The target is a DUF4362 domain-containing protein from Exiguobacterium, or possibly one domain of it. Its site is made up mostly of strands and neighbouring loops, with both nonpolar and charged side chains.

Target sequence: MVKQRWVGLVLVVVLVGCGKSYPIEQAIENGDIVTMPSRENVERFQTFLNQVDQKGKDSIRITSYTTEGDPVFQDVTYDGKQFSYSLDSSQDEFGNQADDRDGESCQALKKDQIGETHVYLLTDCAEGENHPLLEATAAELGK

Starting binder, a helical miniprotein of 87 residues: MSKKEELLEKLEKYDKIIDKLAKKHKTPDSDENRKRLKKLVNIYIEKVKNGEVDEEEVEEFIRNLISLMFYKFLGKRPNSFLSERLQ

Backbone model:
């Protein structure tokens, strides 16, 4: 079977291609809100909150990196009436993607507080789980 | 108020916040999470009493504690998001 050797080459190429494709510098440049390992563009979340308050359309990406440097993405879109939530952990080599979501509808954004830290999550979601988005101080939000 | 007393008061505030969050946001694991987090706070209370940690170390612990309370009581993320080694 001559093609058996080419299958072996494809497997090697796939293994070599399993590197990191979204470095943190790219996330920062793209305007992602980064929460780990550093805190970048966090004030962008306040802009999103302002748009939601004004019923304006807006979209954000919150990007977090594992200890191994793998990105995990949360994408949130507000269309003026409701939220669409996605969680993509497909690049996390140690993850199982069990919590991944692709455009789940959520009806509300809840604001709460843990001590002096503001916390934000999506609620009234179609699959029944709340989705934490961000914990931040007033200073980080630019208040 | 002394710095030590201020740090102890802050840690005891979070000890009570853990109970409030566990009661407000019941999940199957809420009672176990409550016990674990309160144990960590009590360890830090003793460290402060014994002079084993400074203000910056306590503030860093509190930041980590807030993140744990957020994810354990209010929602879920994949384990690898929290980093395998947050503990």

All structures and shifts in binding came from computational prediction, and none was measured at the bench. Each step altered the current lead, initially the starting binder, and was compared with it.

The first step paired I66->L/S80->T, in binder helices 3 and 4. The starting binder could not be placed reliably on the target, so its residues had no assignable contacts. The pair was expected to reduce affinity and was dropped. Its placement was also uncertain, leaving the cause unknown.

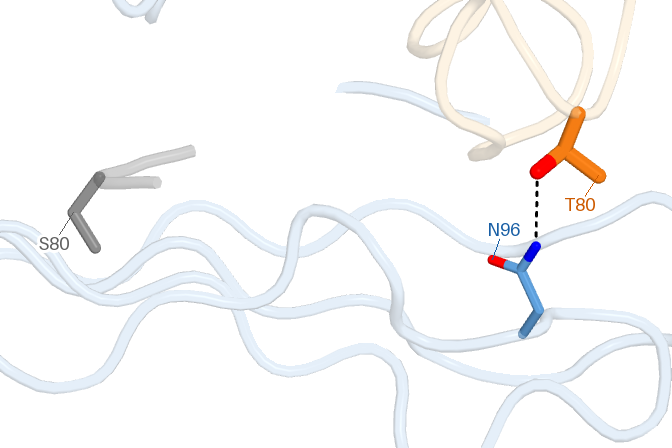
S80->T near target N96, with the old binder laid onto the new pose, the old side chain gray, the new one orange and target residues blue. Each close-up shows one of several predicted models, with close polar atoms joined by dashes; a bond that most other predictions lack is treated as absent in the text.

F70->Y/F81->N added a hydroxyl to a ring in helix 3 and exchanged a ring in helix 4 for a small amide. Predicted affinity fell, and no dependable pose emerged to show why.

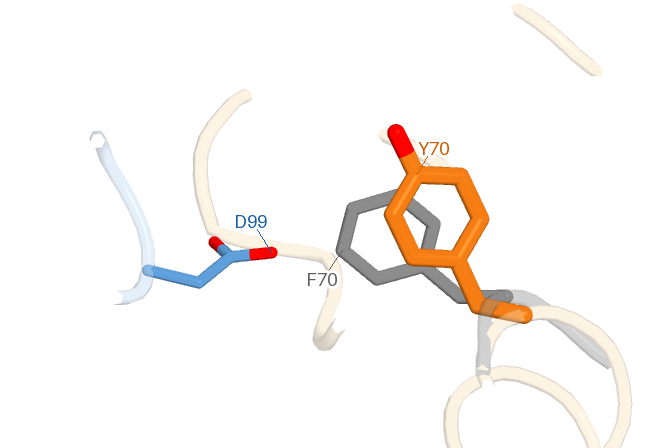
F70->Y and target D99, with the old binder laid onto the new pose.

Next, F70->L/S83->E put an aliphatic side chain in helix 3 and an acid in helix 4. This too was expected to reduce affinity, with the binder's position still unsettled.

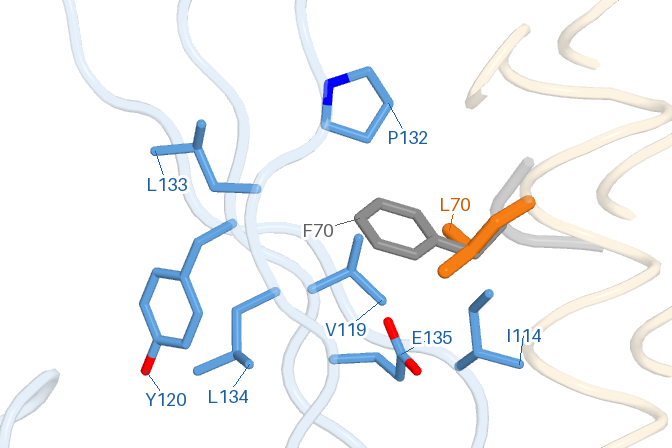
F70->L among target I114, V119 and P132 to E135.

S80->G removed a small polar side chain from helix 4. It left expected affinity about the same and the pose unresolved, so the starting binder remained the current lead.

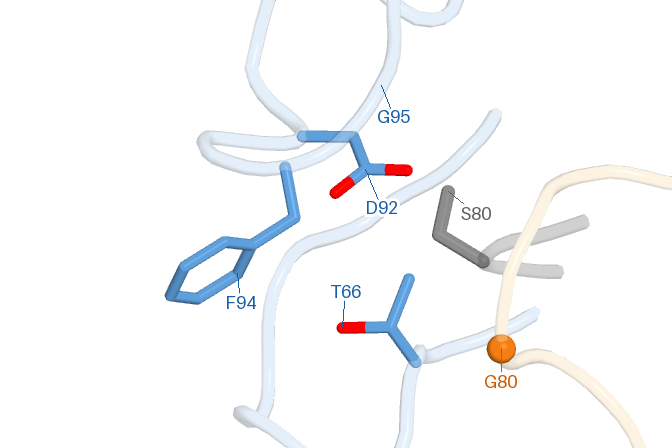
S80->G with target T66, D92, F94 and G95.

F70->W enlarged the aromatic ring in helix 3. The prediction was for reduced affinity, again without trustworthy contacts to interpret.

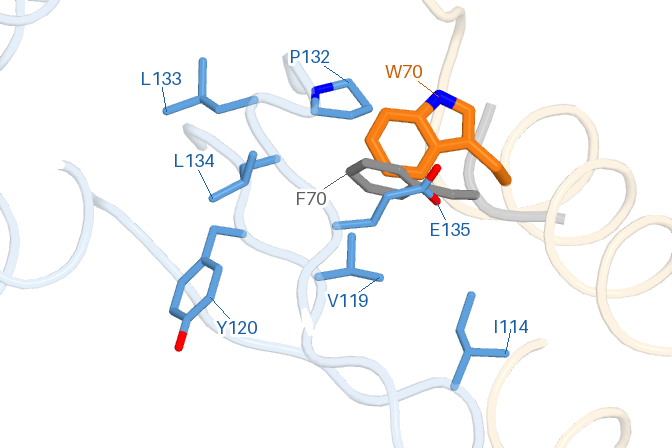
F70->W with target V119, Y120 and P132 to E135.

F70->Y/L74->Y placed two tyrosines about a turn apart on helix 3, where the old residues had no established partners. The pair was expected to enhance affinity and became the current lead. In a now well-defined pose, binder Y70 lay against target V119, P132, L134 and E135 and hydrogen-bonded to the backbone of Y120 and L133. Binder Y74 covered target D112, I114, V119 and L121, with a hydrogen bond to D112. Tyrosine plausibly suited a nonpolar patch with a polar rim, although this step could not divide the credit.

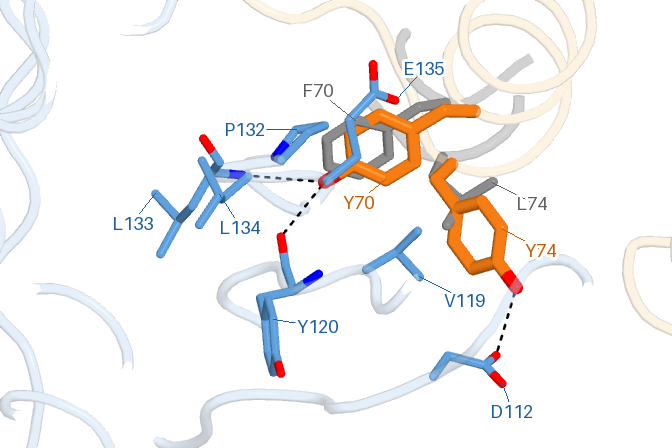
F70->Y/L74->Y with target D112, V119, Y120 and P132 to E135.

In helix 1, Y14->G removed a ring that only grazed target I114 and E116. The change was expected to reduce affinity sharply, and the pose became uncertain. Such light contacts hardly explained the loss; glycine may have destabilized the helix or left a gap in the binder's own packing.

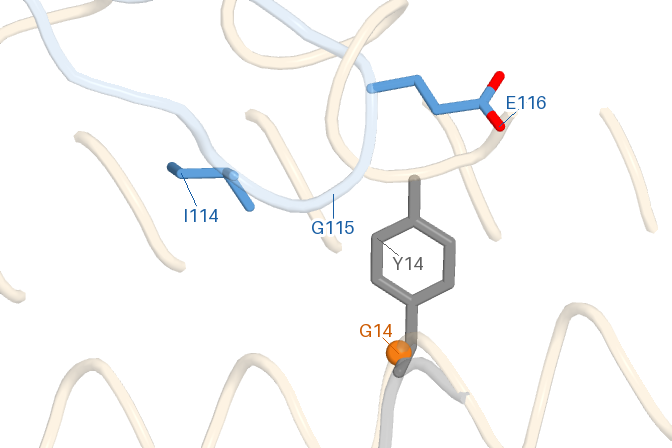
Y14->G near target I114, G115 and E116, with the variant laid onto the earlier pose.

L21->H, also in helix 1, replaced a leucine resting on target I114. Expected affinity rose, and the change was kept. Binder H21 still met I114 and added a hydrogen bond to the target's Q113 backbone, which leucine's side chain cannot make and which may explain the gain. Elsewhere, binder Y74 reached target P132, binder Y70 lost its bond to target Y120, and binder R77 left target P132 and E135.

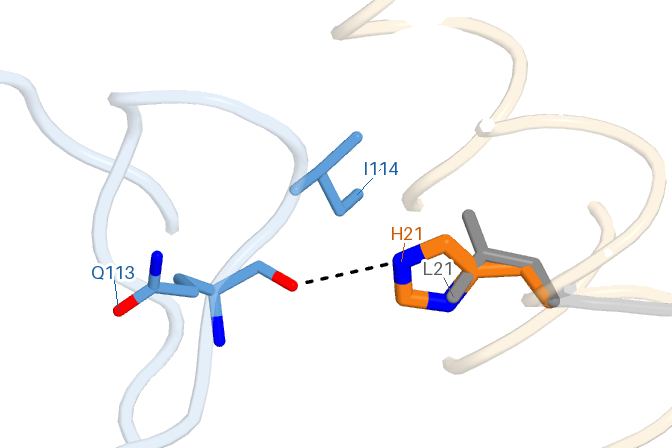
L21->H beside target Q113 and I114, with the old binder laid onto the new pose.

Y70->W altered the ring that sat on target V119, P132, L134 and E135 and now bonded to the L134 backbone. A large reduction in affinity was predicted, and the binder lost its defined placement. The indole was perhaps too bulky or the wrong shape for this patch.

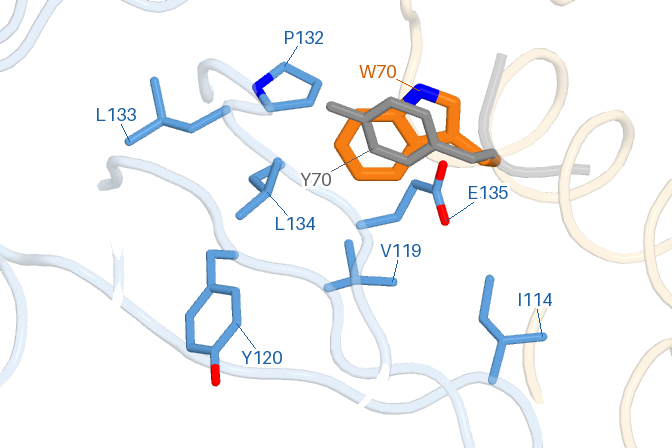
Y70->W among target I114, V119 and P132 to E135.

S80->R lengthened a helix 4 residue that just brushed target T67. Expected affinity was essentially unchanged, so serine stayed. Binder R80 formed salt bridges with target E68 and D92 and leaned on F94, while binder H21 lost its packing against target I114. That loss, or the cost of stripping water from the charges, may have offset the new contacts.

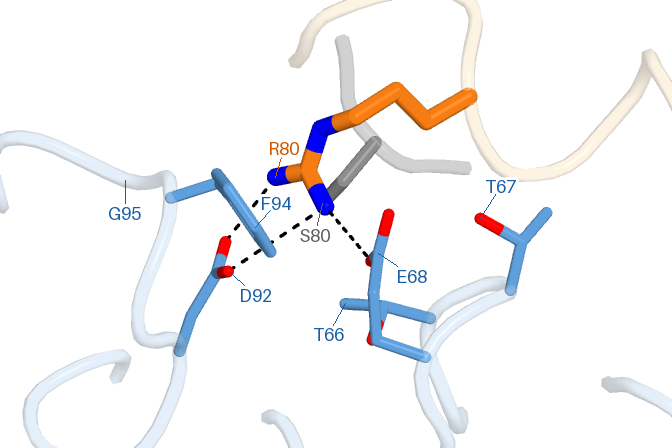
S80->R with target T67, E68, D92 and F94.

I66->L/R77->Q changed a helix 3 residue lying against target I114 and T117 and a loop residue in faint contact with target D99. Together they were expected to reduce affinity greatly, and no reliable pose remained. Either leucine's different branching or the missing charge could have been responsible.

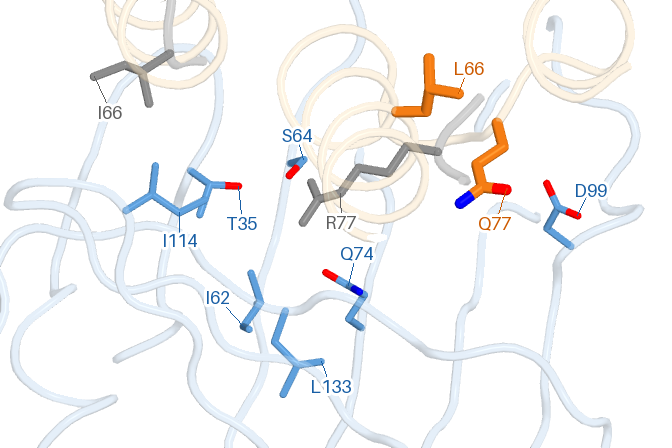
I66->L/R77->Q with target residues including Q74, D99, I114 and L133.

I66->V took one carbon from the same contact with target I114 and T117. It was expected to enhance affinity and entered the current lead. Valine retained both partners, while binder R63 gained salt bridges to target E135 and E140, despite approaching the like-charged target R39. The smaller side chain may have let helix 3 settle more favorably.

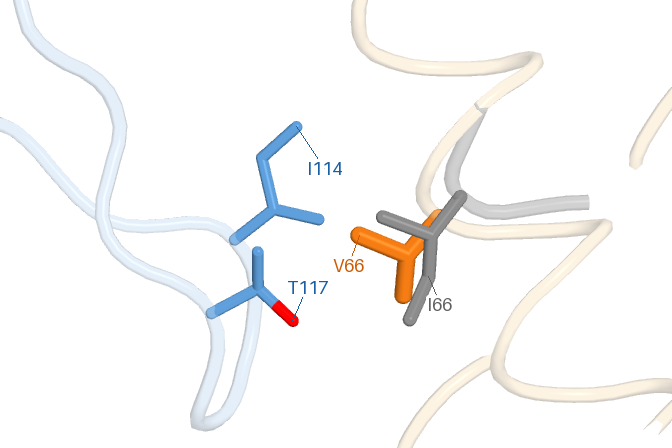
I66->V beside target I114 and T117.

Y70->F/R85->F removed the hydroxyl bonded to the target's L134 backbone and replaced a helix 4 arginine that had no lasting target contact. Predicted affinity dropped, and the pair was set aside. Binder F70 lost the bond but kept the ring's packing and added target L133, whereas binder F85 found no steady partner. Binder K76 traded a salt bridge with target E129 for hydrogen bonds to target Q74 and the L133 backbone. These contacts gave no clear reason for the result.

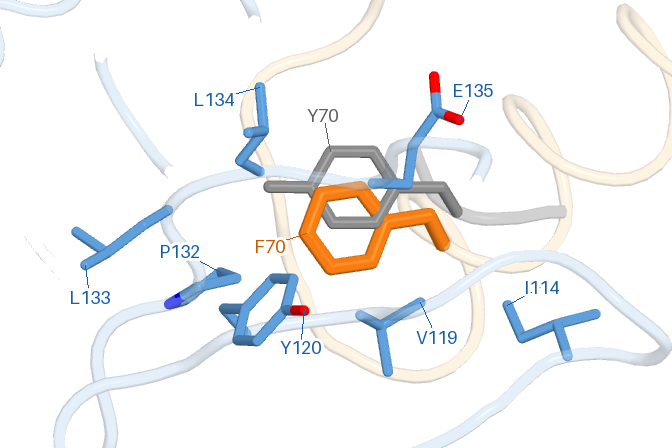
Y70->F with target V119, Y120 and P132 to E135.

I45->K/Y70->F removed that same hydroxyl alongside a helix 2 change at a position with no persistent target contact. This combination was expected to enhance affinity, and both changes were carried forward. Binder F70 and K76 behaved as in the previous step, binder R77 gained a salt bridge to target D99, and binder K45 stayed out of steady contact. The hydroxyl thus seemed dispensable, and the opposite outcomes probably reflected the accompanying changes, perhaps because added positive charge suited an acidic target.

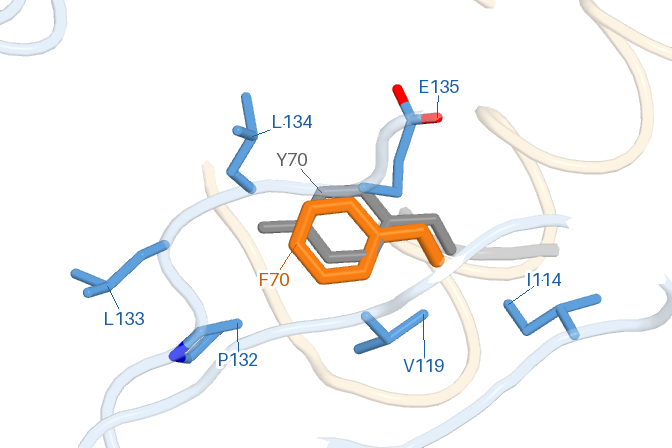
Y70->F with target I114, V119 and P132 to E135.

H21->L/F70->W replaced the histidine touching target Q113 and I114 and the ring spanning target V119 and P132 to E135. Expected affinity fell steeply, and the binder could no longer be placed with confidence. Both changes had been the less favored option when compared singly, so both may have contributed.

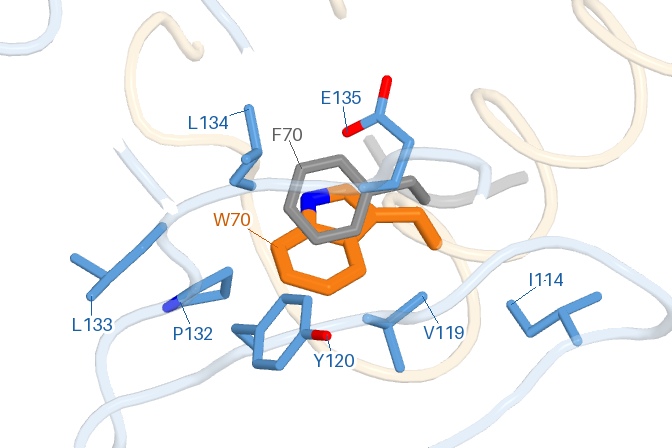
F70->W among target I114, V119, Y120 and P132 to E135.

Y74->N shortened the residue that bonded to target D112 and also covered I114, V119, L121 and P132. This was expected to reduce affinity markedly. Binder N74 only skimmed target L121 and P132, the pose shifted, and binder H21 lost its bond to target Q113. Asparagine apparently lacked the reach and nonpolar surface to stand in for tyrosine.

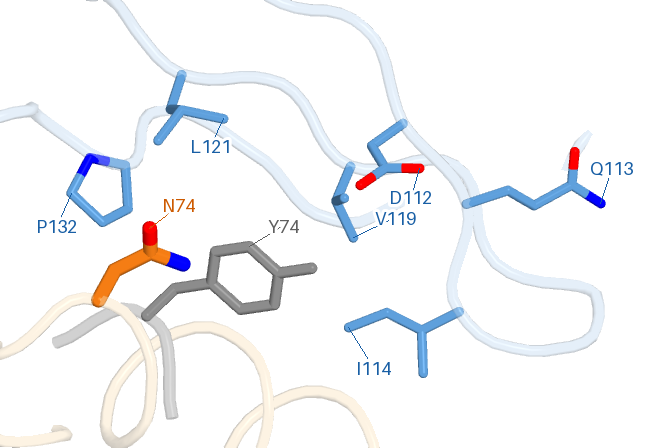
Y74->N with target D112, I114, V119, L121 and P132.

K24->R/R63->P involved a helix 1 lysine paired with target D112 and a helix 3 arginine that bridged target E135 and E140 while lying against R39. Reduced affinity was predicted. Binder R24 preserved its salt bridge, but P63 made no stable contact, and binder Y74 slipped off target P132. The lost bridges were a likely cause, though neither change was isolated.

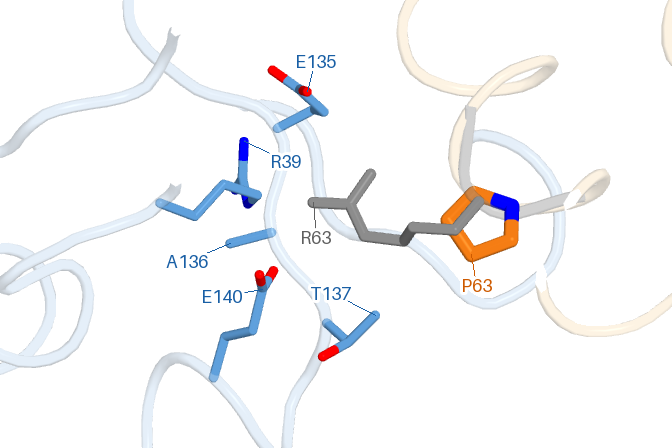
R63->P near target R39, E135 and E140.

R63->N put a short, neutral amide in place of that arginine beside target R39, E135 and E140. It was expected to reduce affinity severely. Binder N63 held none of those contacts, binder Y74 lost target P132, and binder R77 lost its bridge to target D99. Arginine's length and charge probably helped seat the wider interface.

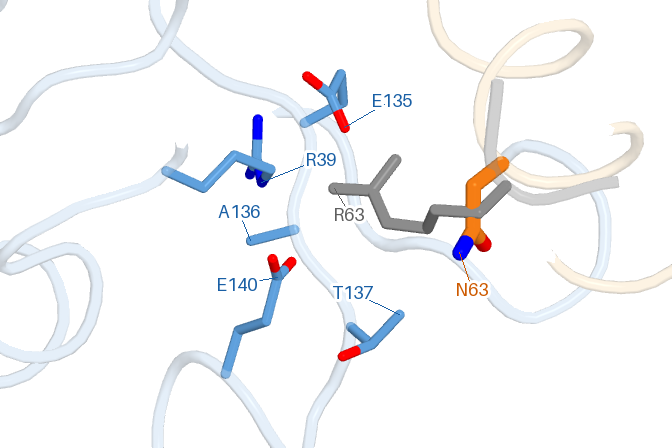
R63->N near target R39, E135, T137 and E140.

The best design overall carried L21->H/I45->K/I66->V/L74->Y, with position 70 back at phenylalanine. It had a confidently modelled interface and was expected to have much higher affinity than the start.

Final sequence: MSKKEELLEKLEKYDKIIDKHAKKHKTPDSDENRKRLKKLVNIYKEKVKNGEVDEEEVEEFIRNLVSLMFYKFYGKRPNSFLSERLQ

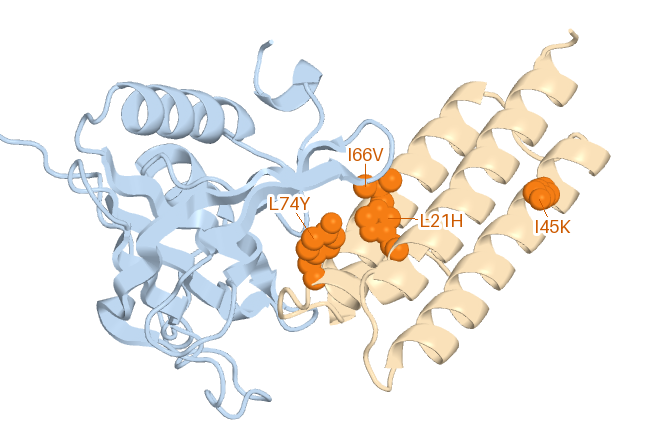
The final complex, with the target pale blue, the binder pale orange and side chains that differ from the start as orange spheres.

The predictions favored an interface built on binder helix 3. It called for tyrosine at 74 to cover target I114, V119 and L121 and bond to D112, phenylalanine or tyrosine at 70 against target V119 and P132 to E135, a compact valine at 66 on target I114 and T117, and a long, positive arginine at 63 for target E135 and E140. In helix 1, histidine at 21 was preferred to leucine and reached the target's Q113 backbone. Around this core, binder K13, K24 and R77 paired with target E116, D112 and D99 respectively, and binder F81 and L82 rested on target M36, though none of these was tested alone. The predictions argued against tryptophan at 70, asparagine at 63 or 74 and glycine at 14, and, less certainly because they came in pairs, against leucine at 66 and proline at 63.